A binder for this bacterial thioredoxin faced a surface with few side chains able to form directional bonds. Beside the catalytic cysteine loop, the site was lined largely with methionine, proline and other nonpolar residues, interrupted by exposed backbone from V92 to M95 and edged by charges such as R36 and E44. The chemical problem was to cover the nonpolar surface while still satisfying the polar groups within it.

The target sequence was MSVLHIESTEQFKTQVLESDTLSVIDFRAEWCGPCRMLGPIMEELAVDNAGKAVQIVKINVDEQPALAGSFGVSSIPAVFFVKGGKVVDAMVGAMPKNMFQAKIDQHAGAAEQKAAA

The starting design, a 65-residue minibinder, was RPPTMEDLERLAEDPEEMARAYKRFFERESGREAEEEDVLEQFRALFRSPELKRQFLRQMLRGLQ

Here is the predicted structure of the unmutated complex.
Amino acid sequence: MSVLHIESTEQFKTQVLESDTLSVIDFRAEWCGPCRMLGPIMEELAVDNAGKAVQIVKINVDEQPALAGSFGVSSIPAVFFVKGGKVVDAMVGAMPKNMFQAKIDQHAGAAEQKAAA
Amino acid sequence: RPPTMEDLERLAEDPEEMARAYKRFFERESGREAEEEDVLEQFRALFRSPELKRQFLRQMLRGLQ
């Protein structure tokens, strides 16, 4: 199982927005100190959720400023949960792994509709 | 008693104090060390926006319960 690194808006559309899987999108940059806290956590989530309908997606805001703007990213790290071409949840800042896993379980295991949090 | 949202908002009035408290929480929950300067950078950025600050504090509160 690999982490999807976004290199173009066309790739994002076809591999994330049009995908049936839950995408956990990590907006980051090389200059972002707190992103160092989150990086290993995202790698662990990719491993722990291998074989599930979930993918970890990394977007560098310096490489993809239009995507960052479209999501309204004003601070990094920011994590968005996307399913069915829609943002279904979001988290800001570097949080411990279990909090991201809880969101994954909520949205990957739920039916097509979002349950109340 | 467990912390309330008011407790966290009071702590957040001092980003350095909040950063030290969060570093301990993050290290306890993740088993990974965090650099205090990275934690502080995060809070200084998040707390410039009242909306992001509130969202982060809610996340933190949920994690403490």

All structures and binding effects described here came from calculation rather than experiment. Each mutant was made from the best design so far, called the working design, and compared with it. Residues belong to the binder unless marked as the target's.

At the start, Y22, F25 and F26 of helix 2 lay over the target's M95 and P96, with F26 also reaching target M37 and I41. Helix 3 ran past target G33 and P34, and helix 4 met target M91, V92 and M95. Salt bridges joined R32 to target E44 and D38 to target R36.

The mutant Q42M+Q55R was predicted to be neutral. In helix 3, Q42 had rested against target P34 and G93 and hydrogen-bonded to the backbone of target A94. Methionine filled much the same place without that bond. In helix 4, R55 kept the contact with target V92 and gained a bond to the backbone of target A90, while R62 came near the like charge of target K103. Gains and losses may have cancelled, and the starting design was retained.

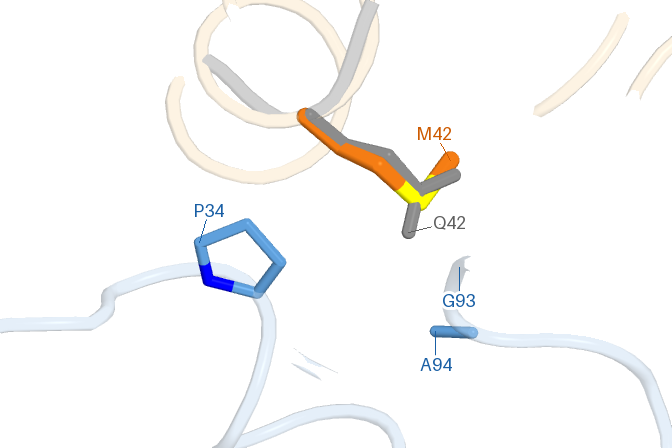
Q42M beside target P34, G93 and A94, with the old side chain in gray, the new one in orange and target residues in blue. Throughout, dashed lines are the polar contacts of just the one model drawn; the text follows the consensus of the predictions, so the two can differ.

With Q42R alone, predicted affinity was far lower. The mutant could not be placed reliably on the target, so its contacts were unknown. Glutamine had occupied a largely nonpolar spot next to the target backbone, which probably suited a longer, charged side chain poorly.

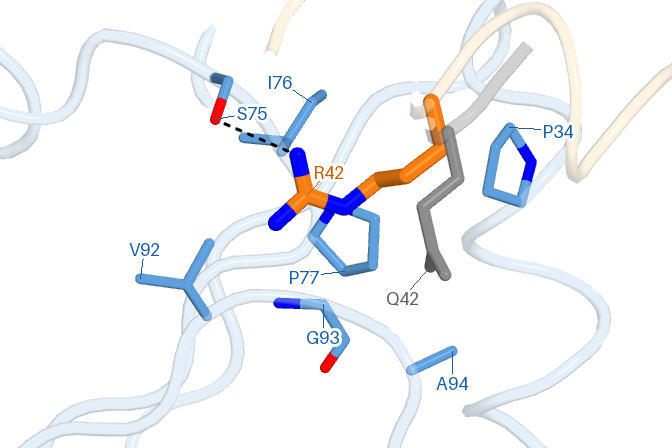
Q42R amid target P34, S75 to P77 and V92 to A94.

Y22F+F26W, both in helix 2, was computed to be favorable and became the working design. F22 stayed against target M95 but lacked the hydroxyl that had bonded to the backbone of target A94. W26 covered target M37, I41, M95 and P96 as phenylalanine had, and added hydrogen bonding to the backbone of target A94 and M95. Nearby, E29 gained a bond to target N98, and S30 to the backbone of target K97. An indole offers a broad nonpolar face together with an NH donor, a plausible match for this surface, although the two substitutions could not be credited separately.

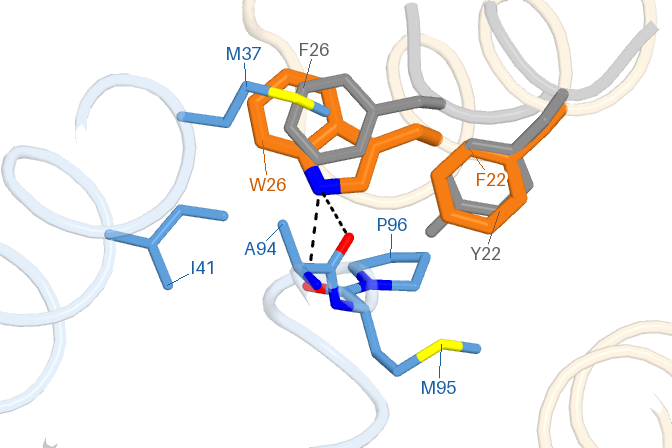
F26W and Y22F with target M37, I41, A94, M95 and P96.

E29D+Q59A ranked lower. The shorter D29, in helix 2, kept its contacts with target P96 and N98 and added bonds to the backbone of target K97 and N98. In helix 4, however, alanine gave up the hydrogen bond from Q59 to the backbone of target V92 and most of its contact with target M91 and M95. Q55 and F56 also lost touch with target V92, so a loosened helix 4 was the likelier cause.

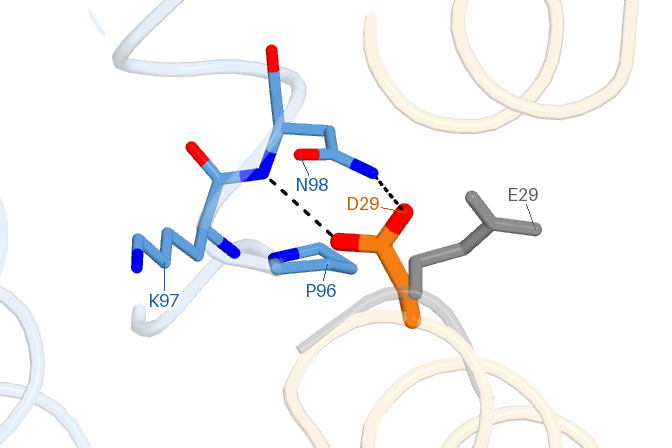
E29D next to target P96, K97 and N98.

The helix 3 pair Q42Y+A45N was predicted to be strongly deleterious, and no dependable binding geometry emerged. Tyrosine replaced the glutamine bonded to target A94, and asparagine replaced an alanine that had only grazed target S75. Crowding at position 42 would be consistent with the arginine result, but N45 could also have contributed.

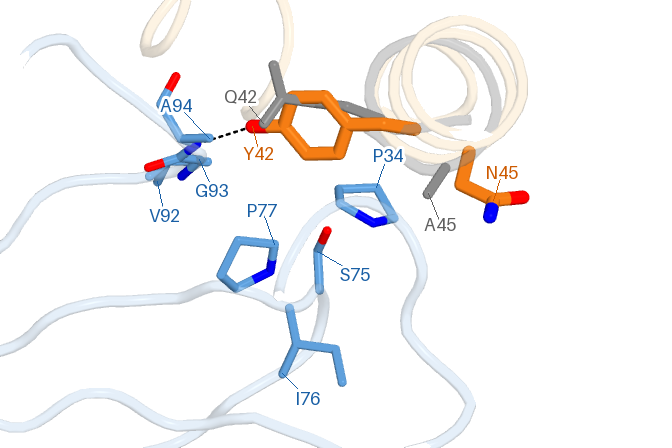
Q42Y and A45N near target P34, S75 to P77 and V92 to A94.

For F25I+E29K, predicted affinity fell sharply, and the binder's position was again uncertain. Both original residues had leaned on target P96 from helix 2, and E29 had bonded to target N98. Aromatic rings stack well on proline, which branched isoleucine may have been unable to imitate, while lysine reversed a charge not far from target K97. Either could have been responsible.

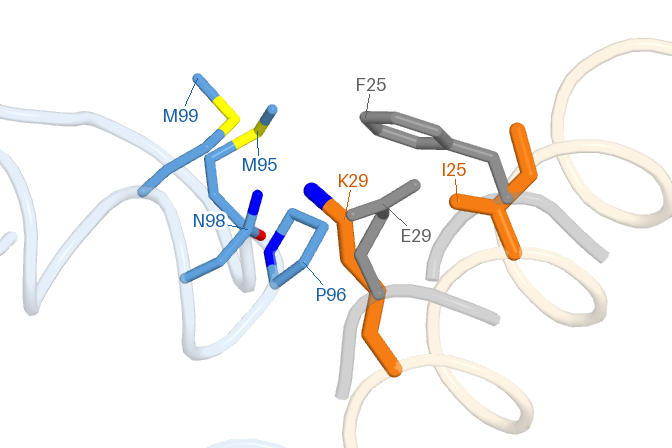
E29K and F25I overlaid on the earlier design's pose, with target M95, P96, N98 and M99.

E51R left predicted affinity about the same and was not carried forward. Neither side chain at this helix 4 position made lasting contact with the target, which probably explained why a charge reversal was tolerated.

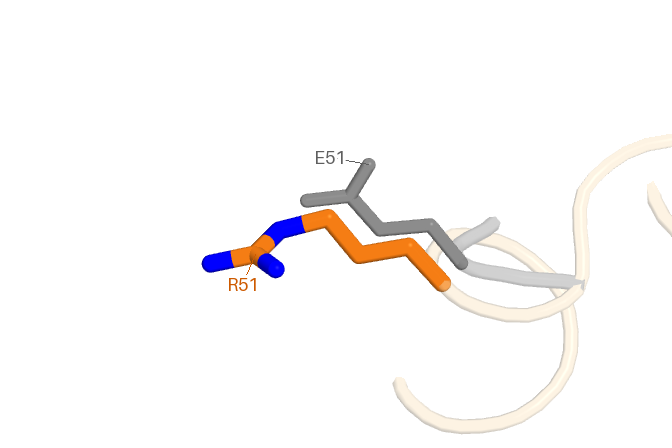
E51R, with no target residue near enough to be drawn.

W26F+L46F ranked level with the working design, which was kept. F26 preserved the nonpolar contacts of tryptophan but lost its backbone hydrogen bonds. In helix 3, L46 had touched only target V92, whereas F46 also spread over target S75, I76, P77 and G93. The wider coverage may have compensated for the missing bonds.

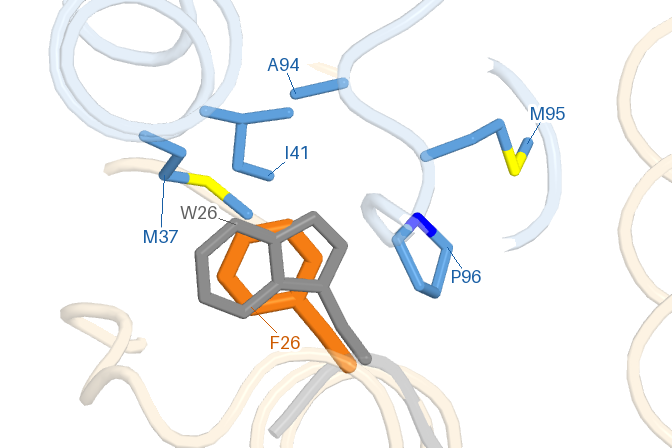
W26F against target M37, I41, A94, M95 and P96.

L46R+Q55L was also computed to be neutral and was set aside. R46 left target V92 and merely brushed target S75 to P77, while L55 lay against target V92 as glutamine had. Both positions seemed permissive, perhaps because they sat at the margin of the site.

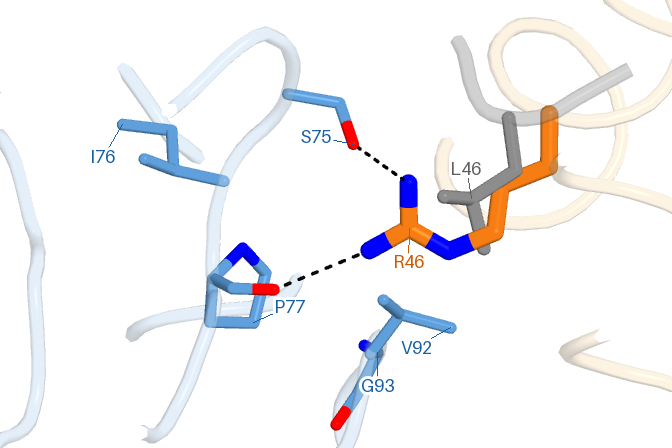
L46R near target S75, I76, P77, V92 and G93.

W26I+R32H was computed to be unfavorable. Isoleucine still touched target I41 and A94 to P96, but no longer reached target M37 or bonded to the backbone, and E29 lost its bond to target N98. In the loop after helix 2, H32 stayed against target P40 but exchanged the salt bridge with target E44 for a hydrogen bond. Both the smaller side chain and the lost charge pair were plausible costs.

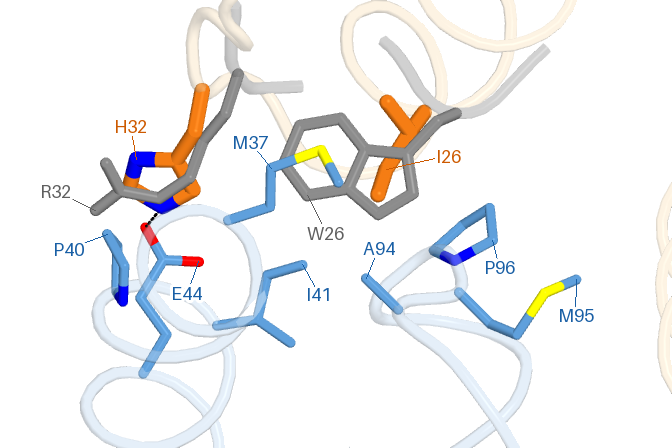
W26I and R32H with target M37, P40, I41, E44 and A94 to P96.

R32I+D38K ranked far lower and yielded no trustworthy model of the complex. Isoleucine could not pair with target E44, and lysine put a positive charge where D38 of helix 3 had paired with target R36. The result suggested that charge complementarity at the rim mattered, without showing which pair mattered more.

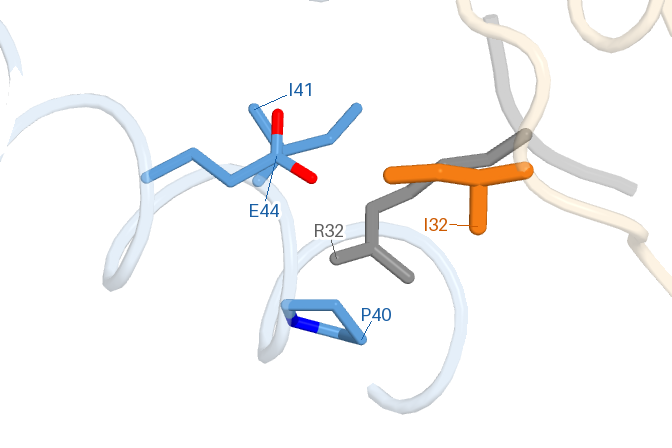
R32I overlaid on the earlier design's pose, beside target P40, I41 and E44.

Predicted affinity was higher for F43V+R58E, which became the working design. Neither position, in helices 3 and 4 respectively, touched the target consistently before or after, and the only change noted at the interface was that F56 left target V92. The contacts did not explain the gain.

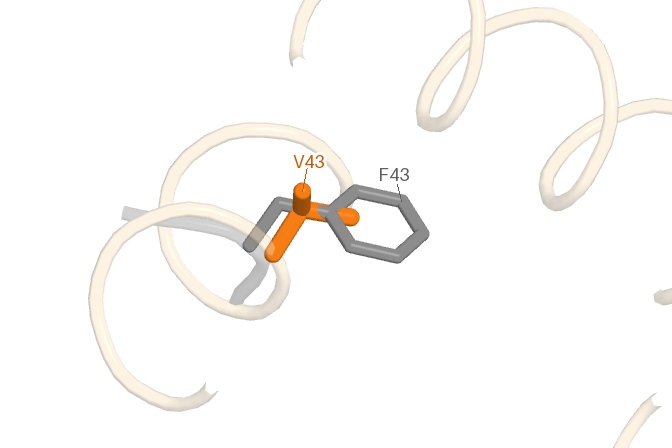
F43V, with no target residue within drawing range.

F22E was computed to be strongly unfavorable. Phenylalanine had lain against target M95, whereas glutamate made only glancing contact with target A94 and M95. W26 lost its backbone hydrogen bonds and D38 its contact with target M37, although Q55 gained a bond to the backbone of target A90. A carboxylate is costly to desolvate against methionine, and the ring at position 22 may also have helped to hold W26 in place.

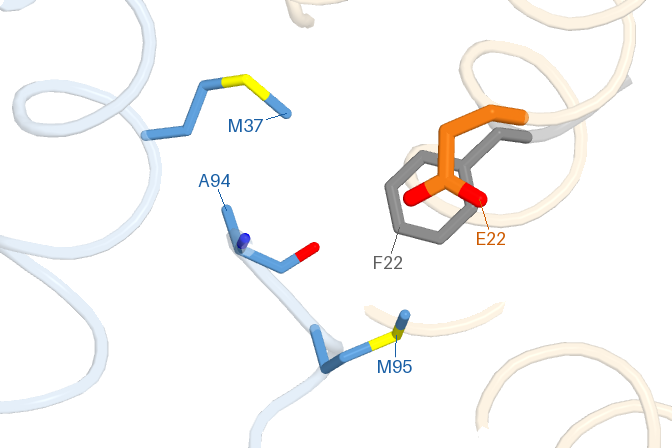
F22E beside target M37, A94 and M95.

On its own, W26I was predicted to be highly deleterious. Of the surface that tryptophan had covered, isoleucine retained only target P96, and the backbone bonds disappeared. A34 also lost contact with target M37, and E41 its bond to target G33. The penalty exceeded that of W26I+R32H, though on a different working design. Both results pointed to a need for a large ring here.

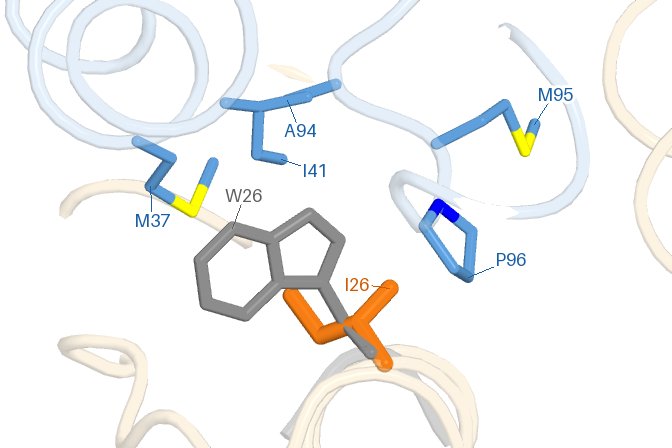
W26I with target M37, I41, A94, M95 and P96.

E41L lowered predicted affinity. Leucine kept the helix 3 contact with target P34 but could not reproduce the hydrogen bond from glutamate to the backbone of target G33. Backbone NH groups at the start of a helix, as here, are good partners for a carboxylate, so nonpolar contact was probably an inadequate replacement.

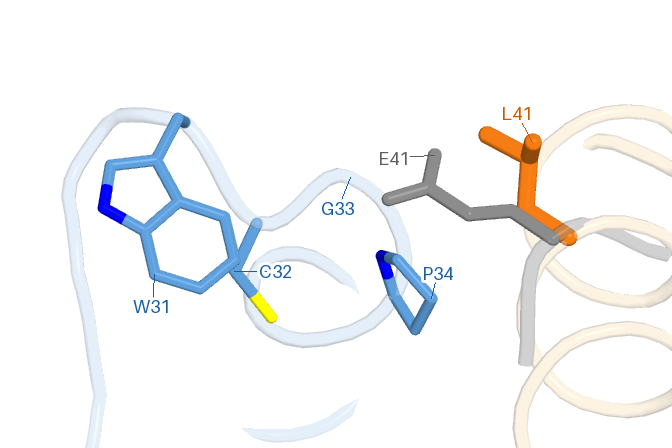
E41L at target W31, C32, G33 and P34.

L61H was predicted to be beneficial and was carried forward. Neither leucine nor histidine at this helix 4 position contacted the target steadily, leaving the improvement without an explanation at the interface.

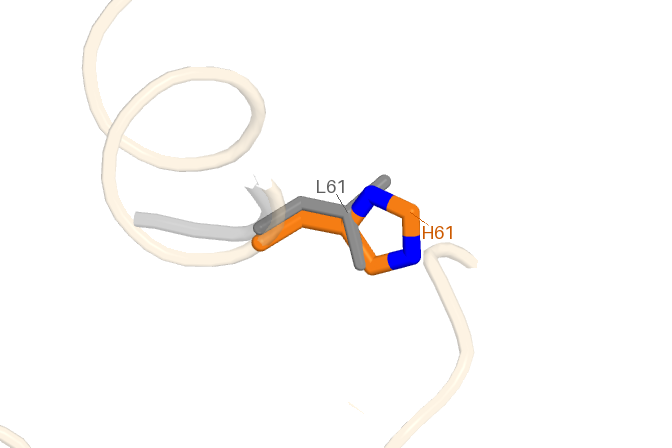
L61H, with no target residue close enough to appear.

The best design overall carried Y22F+F26W+F43V+R58E+L61H. It ranked far higher than the starting design, and its interface was predicted with confidence.

Its sequence was RPPTMEDLERLAEDPEEMARAFKRFWERESGREAEEEDVLEQVRALFRSPELKRQFLEQMHRGLQ

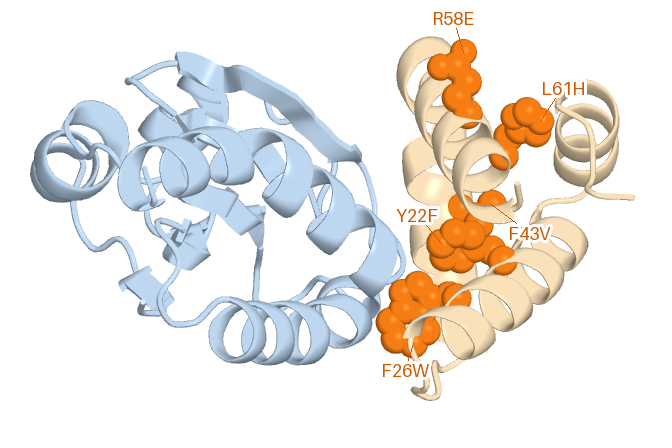
The final complex, with the target in pale blue, the binder in pale orange and side chains that differ from the start as orange spheres.

Taken together, the predictions favored an aromatic center over the target's M37, I41, M95 and P96. Position 26 called for a large ring, preferably tryptophan with its bonds to the target backbone, flanked by phenylalanine at 22 and, less certainly, at 25. Around this center they favored polar side chains that met exposed backbone: E41 at target G33 and, on evidence from paired substitutions, Q59 at target V92. Position 42 suited glutamine, with methionine apparently tolerated. At the rim, they favored keeping R32 opposite target E44 and D38 opposite target R36, whereas positions 46, 51 and 55 allowed variety. The changes to avoid were a negative charge at 22, a smaller aliphatic residue at 26, loss of the hydrogen bond at 41, a bulky or charged residue at 42, and the joint removal of the rim salt bridges.